Mutational analysis of a nanobody against a PqqD family protein

The starting design is a 114-residue nanobody (VHH) that sits against a largely helical surface of an Actinomycetota PqqD family protein, using all three CDRs. Every structure and binding outcome described here is computed rather than measured.

Target sequence: MQGLPTLAAMAAHPAQVPRLDITETDDGLVVFQPETRRVHHLNVTAALIFELCTGANSDEQIVALVQQAFGLDEAPTAEVATVMASLRAEQLIA

Starting design: QVQLVESGGGLVQVGGSLRLSCVVSGSIYIIISLGWYRQAPGKRREMVADIYLSGKTDYAGSVKGRFTISRDNAKKTSYLQMNNVKPEDTGVYYCRLLYSGDYWGQGTQVTVSS

Here is the predicted structure of the unmutated complex.
Amino acid sequence: MQGLPTLAAMAAHPAQVPRLDITETDDGLVVFQPETRRVHHLNVTAALIFELCTGANSDEQIVALVQQAFGLDEAPTAEVATVMASLRAEQLIA
Amino acid sequence: QVQLVESGGGLVQVGGSLRLSCVVSGSIYIIISLGWYRQAPGKRREMVADIYLSGKTDYAGSVKGRFTISRDNAKKTSYLQMNNVKPEDTGVYYCRLLYSGDYWGQGTQVTVSS
Repeated sequence: MQGLPTLAAMAAHPAQVPRLDITETDDGLVVFQPETRRVHHLNVTAALIFELCTGANSDEQIVALVQQAFGLDEAPTAEVATVMASLRAEQLIA
Repeated sequence: QVQLVESGGGLVQVGGSLRLSCVVSGSIYIIISLGWYRQAPGKRREMVADIYLSGKTDYAGSVKGRFTISRDNAKKTSYLQMNNVKPEDTGVYYCRLLYSGDYWGQGTQVTVSS
């Protein structure tokens, strides 16, 4: 499978869904999704994870970047996984 | 498009002070770290200071106690306060931004004269 990622590798590169309206706030982001008419308030941690969901980063890369951002001694794998599950459930990333 | 704009470089006398600024612009909201690196002629580029989103800082041993890095998240700006400068501090100072990848400024020259 040279040059083509596997299905699992493609699924492990999360990306923001298109056509979201994003507004910066003092403590994170407000994301409006016109298709569902929902407003989402993302705190700094969730906003960082959401911003890193570009389609170019694996889950592991996102965990490492979050760890660096907050200067954590241990990788925040469980917290990132929880936030990403919430973002998926709210249809903000795929 | 992300751009880093450095300012504050120049000529400074030994024992003097200088403040460098780096303003980040573009479609980036949250910046993981902002830092300063430097390169003297014929030398490798070396880390000087980093400041993370949390406020945690790291310094090269050669500048600790003399230089202070800070950031203003609302202005997406980092500052490097250089006190008690020495001849070995001479070099081109580069602003570095860590986000999903590395971004670098064009560099600003600092020259310490005796």

Numbering is sequential along each chain, not by an antibody scheme. In CDR1, Y29 lies against target strand residues E24 and L29, I30 against helical A47 and L48, and I32 against L65 and A69. The backbones of Y29 and I30 hydrogen-bond to target E51. In CDR2, Y52 meets target Q68, while L53 and S54 make backbone-to-backbone hydrogen bonds with A69 and touch F70. In CDR3, Y99 rests on target E51 and bonds to its backbone, and S100 hydrogen-bonds to target N57. Framework K76 forms a salt bridge with target E24.

Each step mutates the incumbent, the best design so far, and is compared with it.

1. With L53→F in CDR2, predicted affinity decreases sharply. The leucine fits against target A69 and F70, whereas the variant cannot be placed with confidence. Phenylalanine is also hydrophobic, so the likely difficulty is shape: a broad, rigid ring may not fit where the backbones approach so closely.

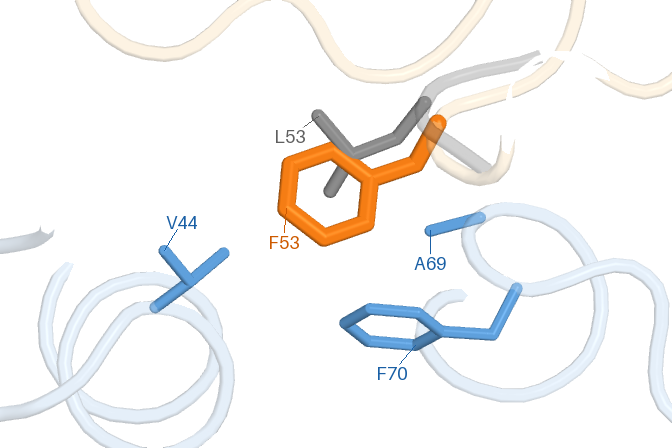
L53→F, laid onto the earlier design's pose near target V44, A69 and F70, with the old side chain gray, the new one orange and target residues blue. Dashes in these pictures mark polar contacts in a single prediction; the text follows the consensus of the predictions, so the two can differ.

2. S100→W in CDR3 decreases predicted affinity. The mutation removes the serine that hydrogen-bonds to target loop residue N57, and no reliable pose emerges. The bulky, inflexible indole may be hard to accommodate beside this loop.

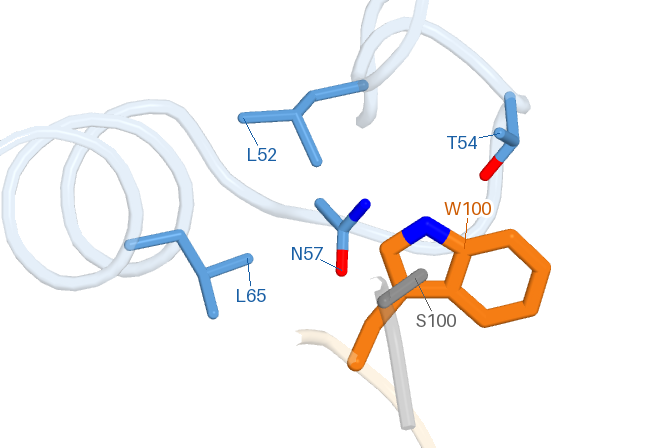
S100→W with target L52, T54, N57 and L65.

3. For Y29→P in CDR1, predicted affinity decreases and the binding geometry becomes uncertain. Proline cannot reproduce the tyrosine's coverage of target E24 and L29. It also lacks an amide hydrogen and constrains the loop, which could disturb the backbone bond to target E51.

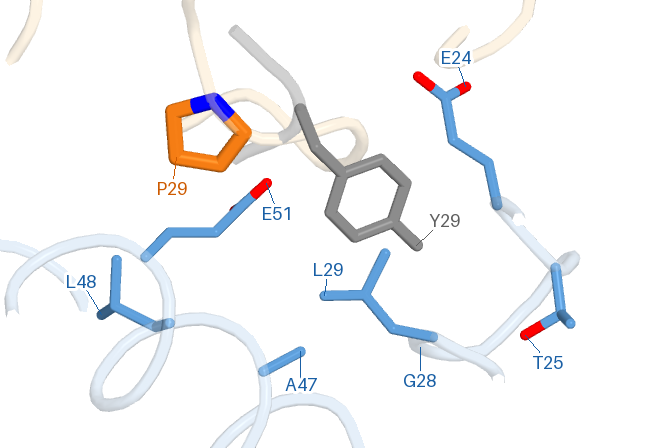
Y29→P with target E24, T25, G28, L29, A47, L48 and E51.

4. Y52→N + Y99→R, in CDR2 and CDR3 respectively, leads to a decrease in predicted affinity. The tyrosines that meet target Q68 and E51 are replaced together, and the complex is no longer confidently modelled. Arginine might be expected to suit a glutamate, but its effect cannot be separated from that of the asparagine.

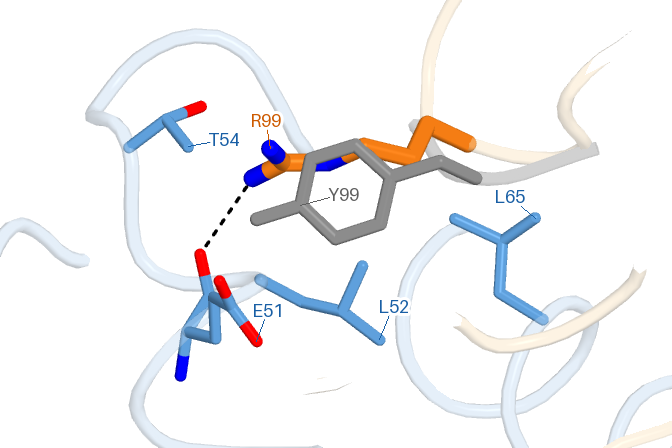
Y99→R with target E51, L52, T54 and L65.

5. L53→M leaves predicted affinity essentially unchanged, and the starting design remains the incumbent. Methionine keeps the backbone bond to target A69 and the contacts with A69 and F70, and also reaches L48. Set beside step 1, this suggests that the site accepts a nonpolar chain able to bend to fit.

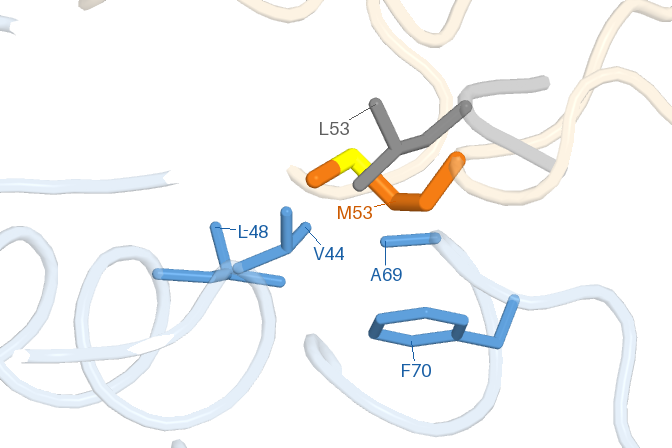
L53→M with target V44, L48, A69 and F70.

6. Under I32→F + Y52→F, predicted affinity holds about level, so neither mutation is kept. Binder F32 moves from target L65 and A69 to L48 and L52, while F52 exchanges Q68 for A69, F70 and G71. Binder L53 trades its packing on target A69 for V44, S54 bonds to the F70 backbone, and L98 meets Q68. The interface apparently rearranges around the rings without net benefit.

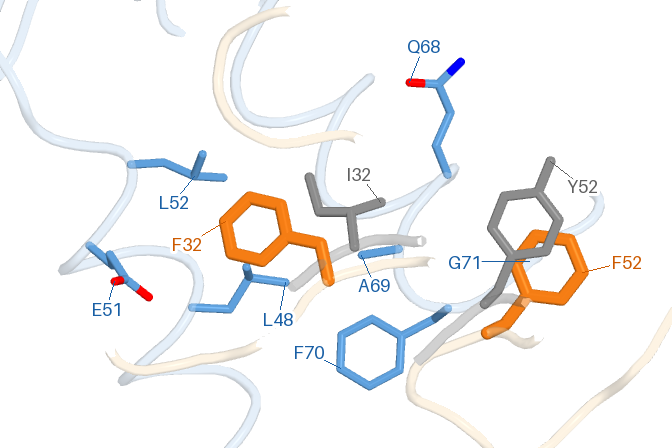
I32→F + Y52→F with target L48, E51, L52, Q68, A69, F70 and G71.

7. Y29→N decreases predicted affinity, leaving no dependable pose. Unlike proline, asparagine retains the amide hydrogen, so the capacity for a backbone bond to target E51 seems insufficient. Both replacements lack the large ring that covers target E24 and L29, which is plausibly what this position contributes.

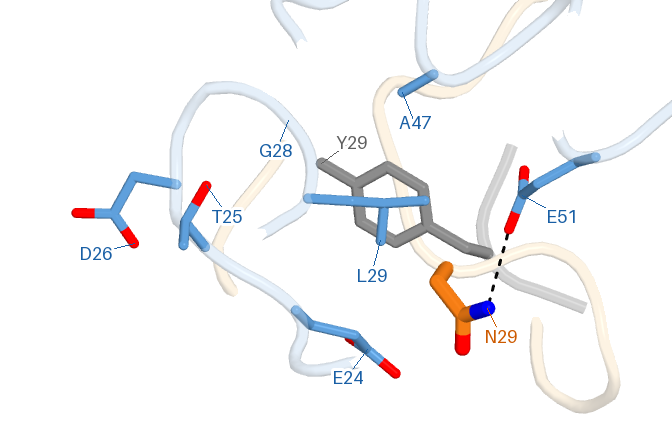
Y29→N with target E24, T25, D26, G28, L29, A47 and E51.

8. When Y52→G is made, predicted affinity decreases. Glycine has no side chain to set against target Q68, and the variant's position on the target is unresolved. Lost packing and a more flexible CDR2 could both contribute.

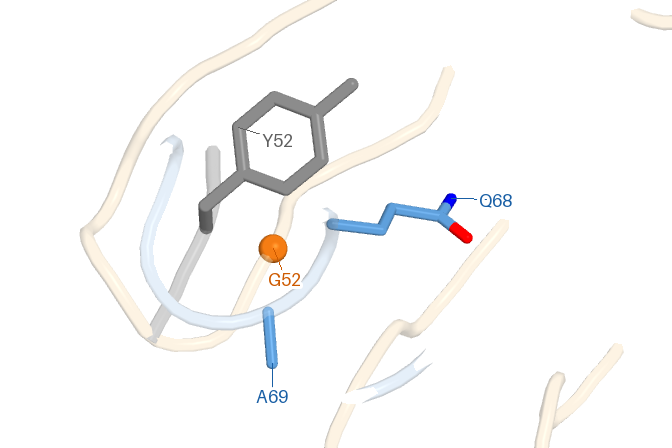
Y52→G with target Q68 and A69.

9. S54→I + S100→P brings a decrease in predicted affinity, with no trustworthy model of the complex. Isoleucine puts a branched side chain where CDR2 bonds to target A69, while proline removes the hydroxyl facing target N57 and stiffens CDR3. Either could be responsible.

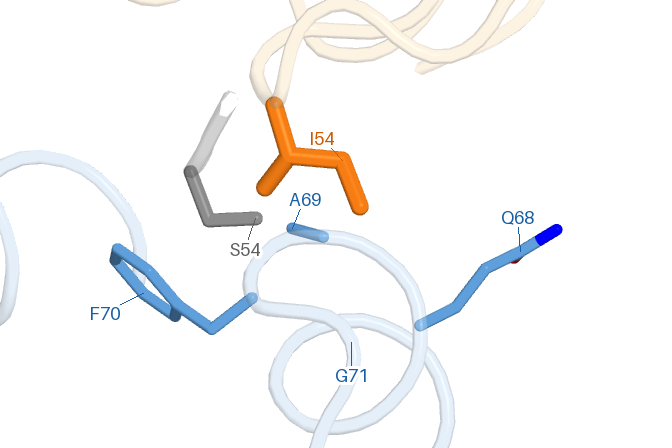
S54→I with target Q68, A69, F70 and G71.

10. S100→R makes little difference to predicted affinity and is not retained. Arginine gives up the hydrogen bond to target N57 and only grazes E51 and T54. Elsewhere, binder Y52 gains target A69 and I30 loses L48. The N57 bond thus appears dispensable, which points to tryptophan's rigid bulk as the problem in step 2.

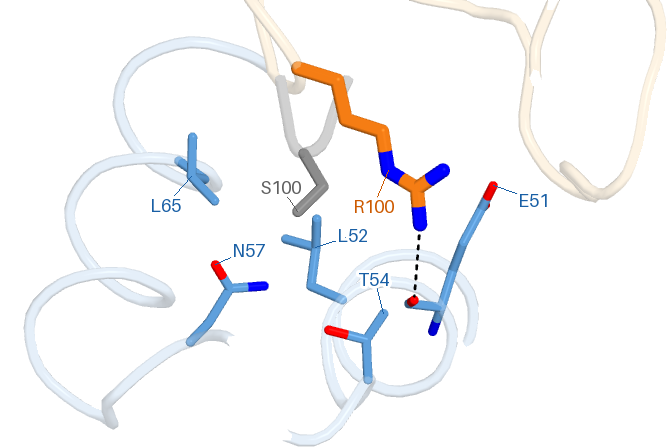
S100→R with target E51, L52, T54, N57 and L65.

11. With Y99→S, predicted affinity increases, and the variant becomes the incumbent. The tyrosine's packing and hydrogen bond at target E51 disappear, and serine merely brushes E51 and L52. However, binder I32 now reaches target L48, and S100 settles against E51. A smaller residue may let its neighbours sit closer to the helix.

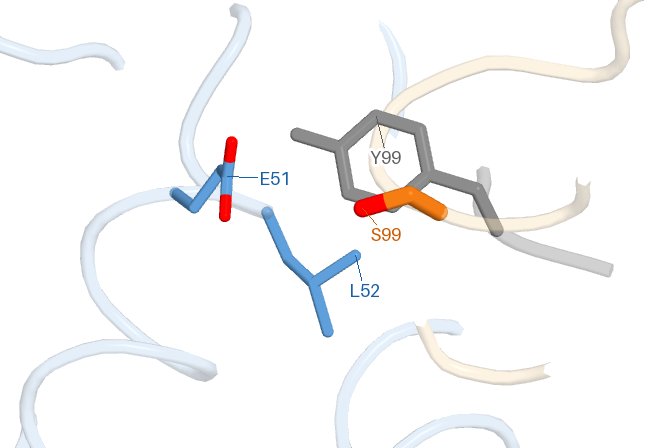
Y99→S with target E51 and L52.

12. L53→E, made on this new incumbent, causes a large decrease in predicted affinity. A carboxylate replaces the leucine against target A69 and F70, and no convincing pose is found. Burying a charge on this nonpolar patch is probably costly, consistent with the tolerance of uncharged methionine.

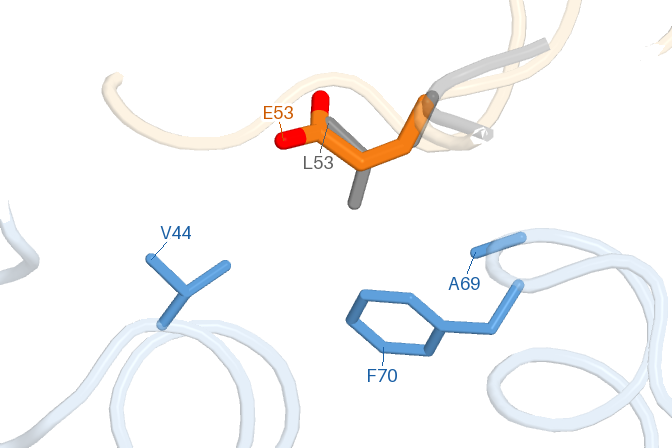
L53→E with target V44, A69 and F70.

13. Predicted affinity decreases with S54→Y + L98→T. Binder Y54 touches target V44 as well as F70 but loses the backbone bond to A69. In CDR3, L98 lightly contacts target L65 and Q68, whereas T98 has no lasting partner, and S100 comes away from target E51. The lost backbone bond is a plausible cause, though neither mutation is tested alone.

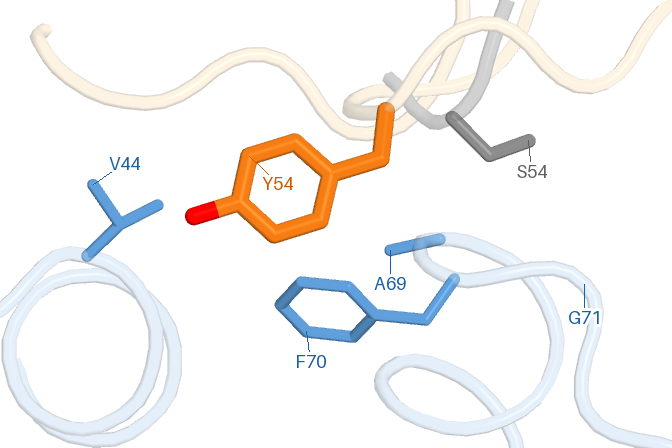
S54→Y with target V44, A69, F70 and G71.

14. Y52→I increases predicted affinity and is carried forward alongside S99. Isoleucine lies against target A69 instead of Q68, and binder L53 recovers its backbone bond to A69, which the previous incumbent lacks. A compact hydrophobic side chain may seat CDR2 better than tyrosine while supplying the packing that glycine cannot.

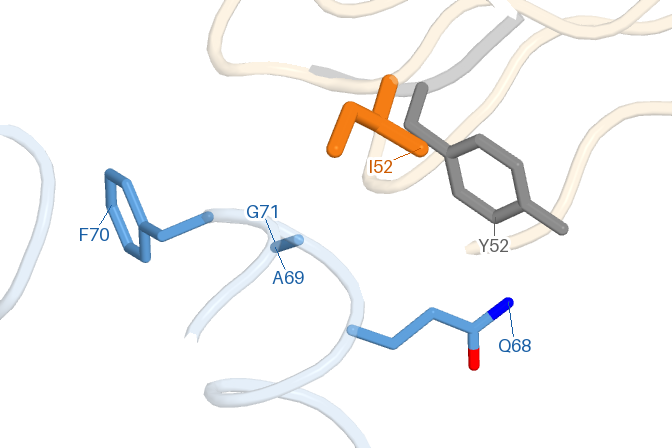
Y52→I with target Q68, A69, F70 and G71.

15. I32→V + S54→A yields an increase in predicted affinity, and both mutations enter the incumbent. Binder V32 keeps target L65, Q68 and A69 but releases L48 and L52. A54 preserves the backbone bond to A69 and the contact with F70. Binder I30 gains packing on target E51 as Y29 loses it, while L98 meets target L65 and S100 meets target L52. Trimming the side chains may allow a closer fit, but the gain belongs to the pair.

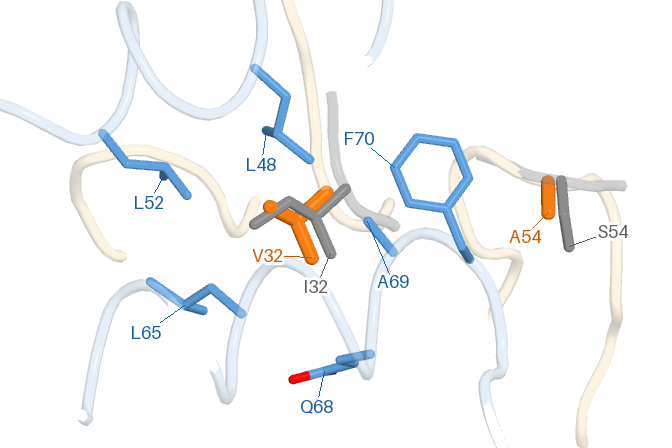
I32→V + S54→A with target L48, L52, L65, Q68, A69 and F70.

16. With S33→R in CDR1, predicted affinity decreases. Like the serine, arginine makes only glancing contact with target Q68. Binder V32 loses target L65, and packing on target E51 shifts from I30 back to Y29. The long, charged side chain may unsettle CDR1 while adding no useful interaction.

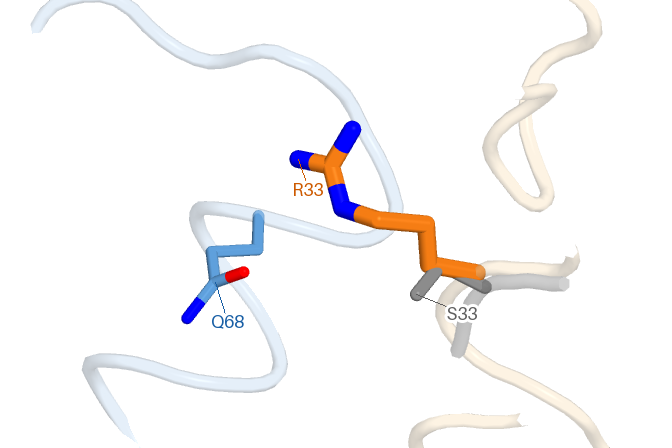
S33→R with target Q68.

The best design overall is that of step 15, carrying I32→V + Y52→I + S54→A + Y99→S. Its interface is confidently modelled, and its predicted affinity is far higher than at the start.

Final design: QVQLVESGGGLVQVGGSLRLSCVVSGSIYIIVSLGWYRQAPGKRREMVADIILAGKTDYAGSVKGRFTISRDNAKKTSYLQMNNVKPEDTGVYYCRLLSSGDYWGQGTQVTVSS

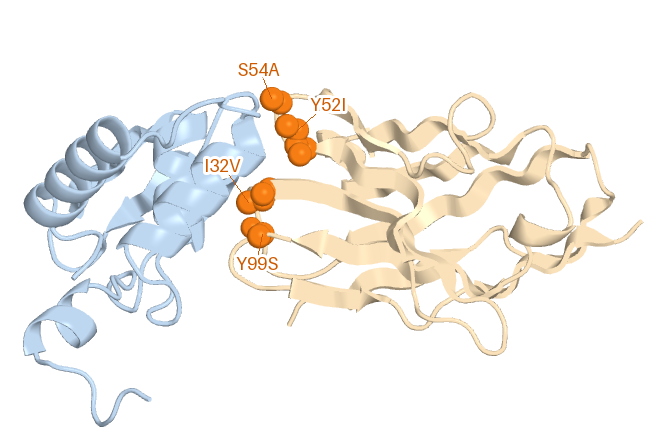
The whole final complex, with the target pale blue, the binder pale orange and side chains that differ from the start as orange spheres.

Against this target, the predictions favor compact nonpolar side chains on the helices, held in place by backbone hydrogen bonds. In CDR1, they favor keeping the aromatic Y29 over target I22, E24 and L29, with valine at binder position 32 against L65, Q68 and A69. I30 on target A47 and L48, the CDR1 backbone bonds to E51 and the salt bridge from K76 to target E24 also carry the final interface, although I30 and K76 are never varied.

In CDR2, around target A69 and F70, they favor isoleucine at 52, leucine or methionine at 53, and a small residue at 54, with the backbone bonds to A69 intact. In CDR3, serine is preferred to tyrosine at 99, while L98 and S100 rest on target L65 and L52. The preferences at 32 and 54 rest on paired mutations and are less certain.

The predictions weigh most heavily against phenylalanine or glutamate at binder position 53. They also disfavor proline or asparagine at 29, arginine at 33, glycine at 52 and tryptophan at 100.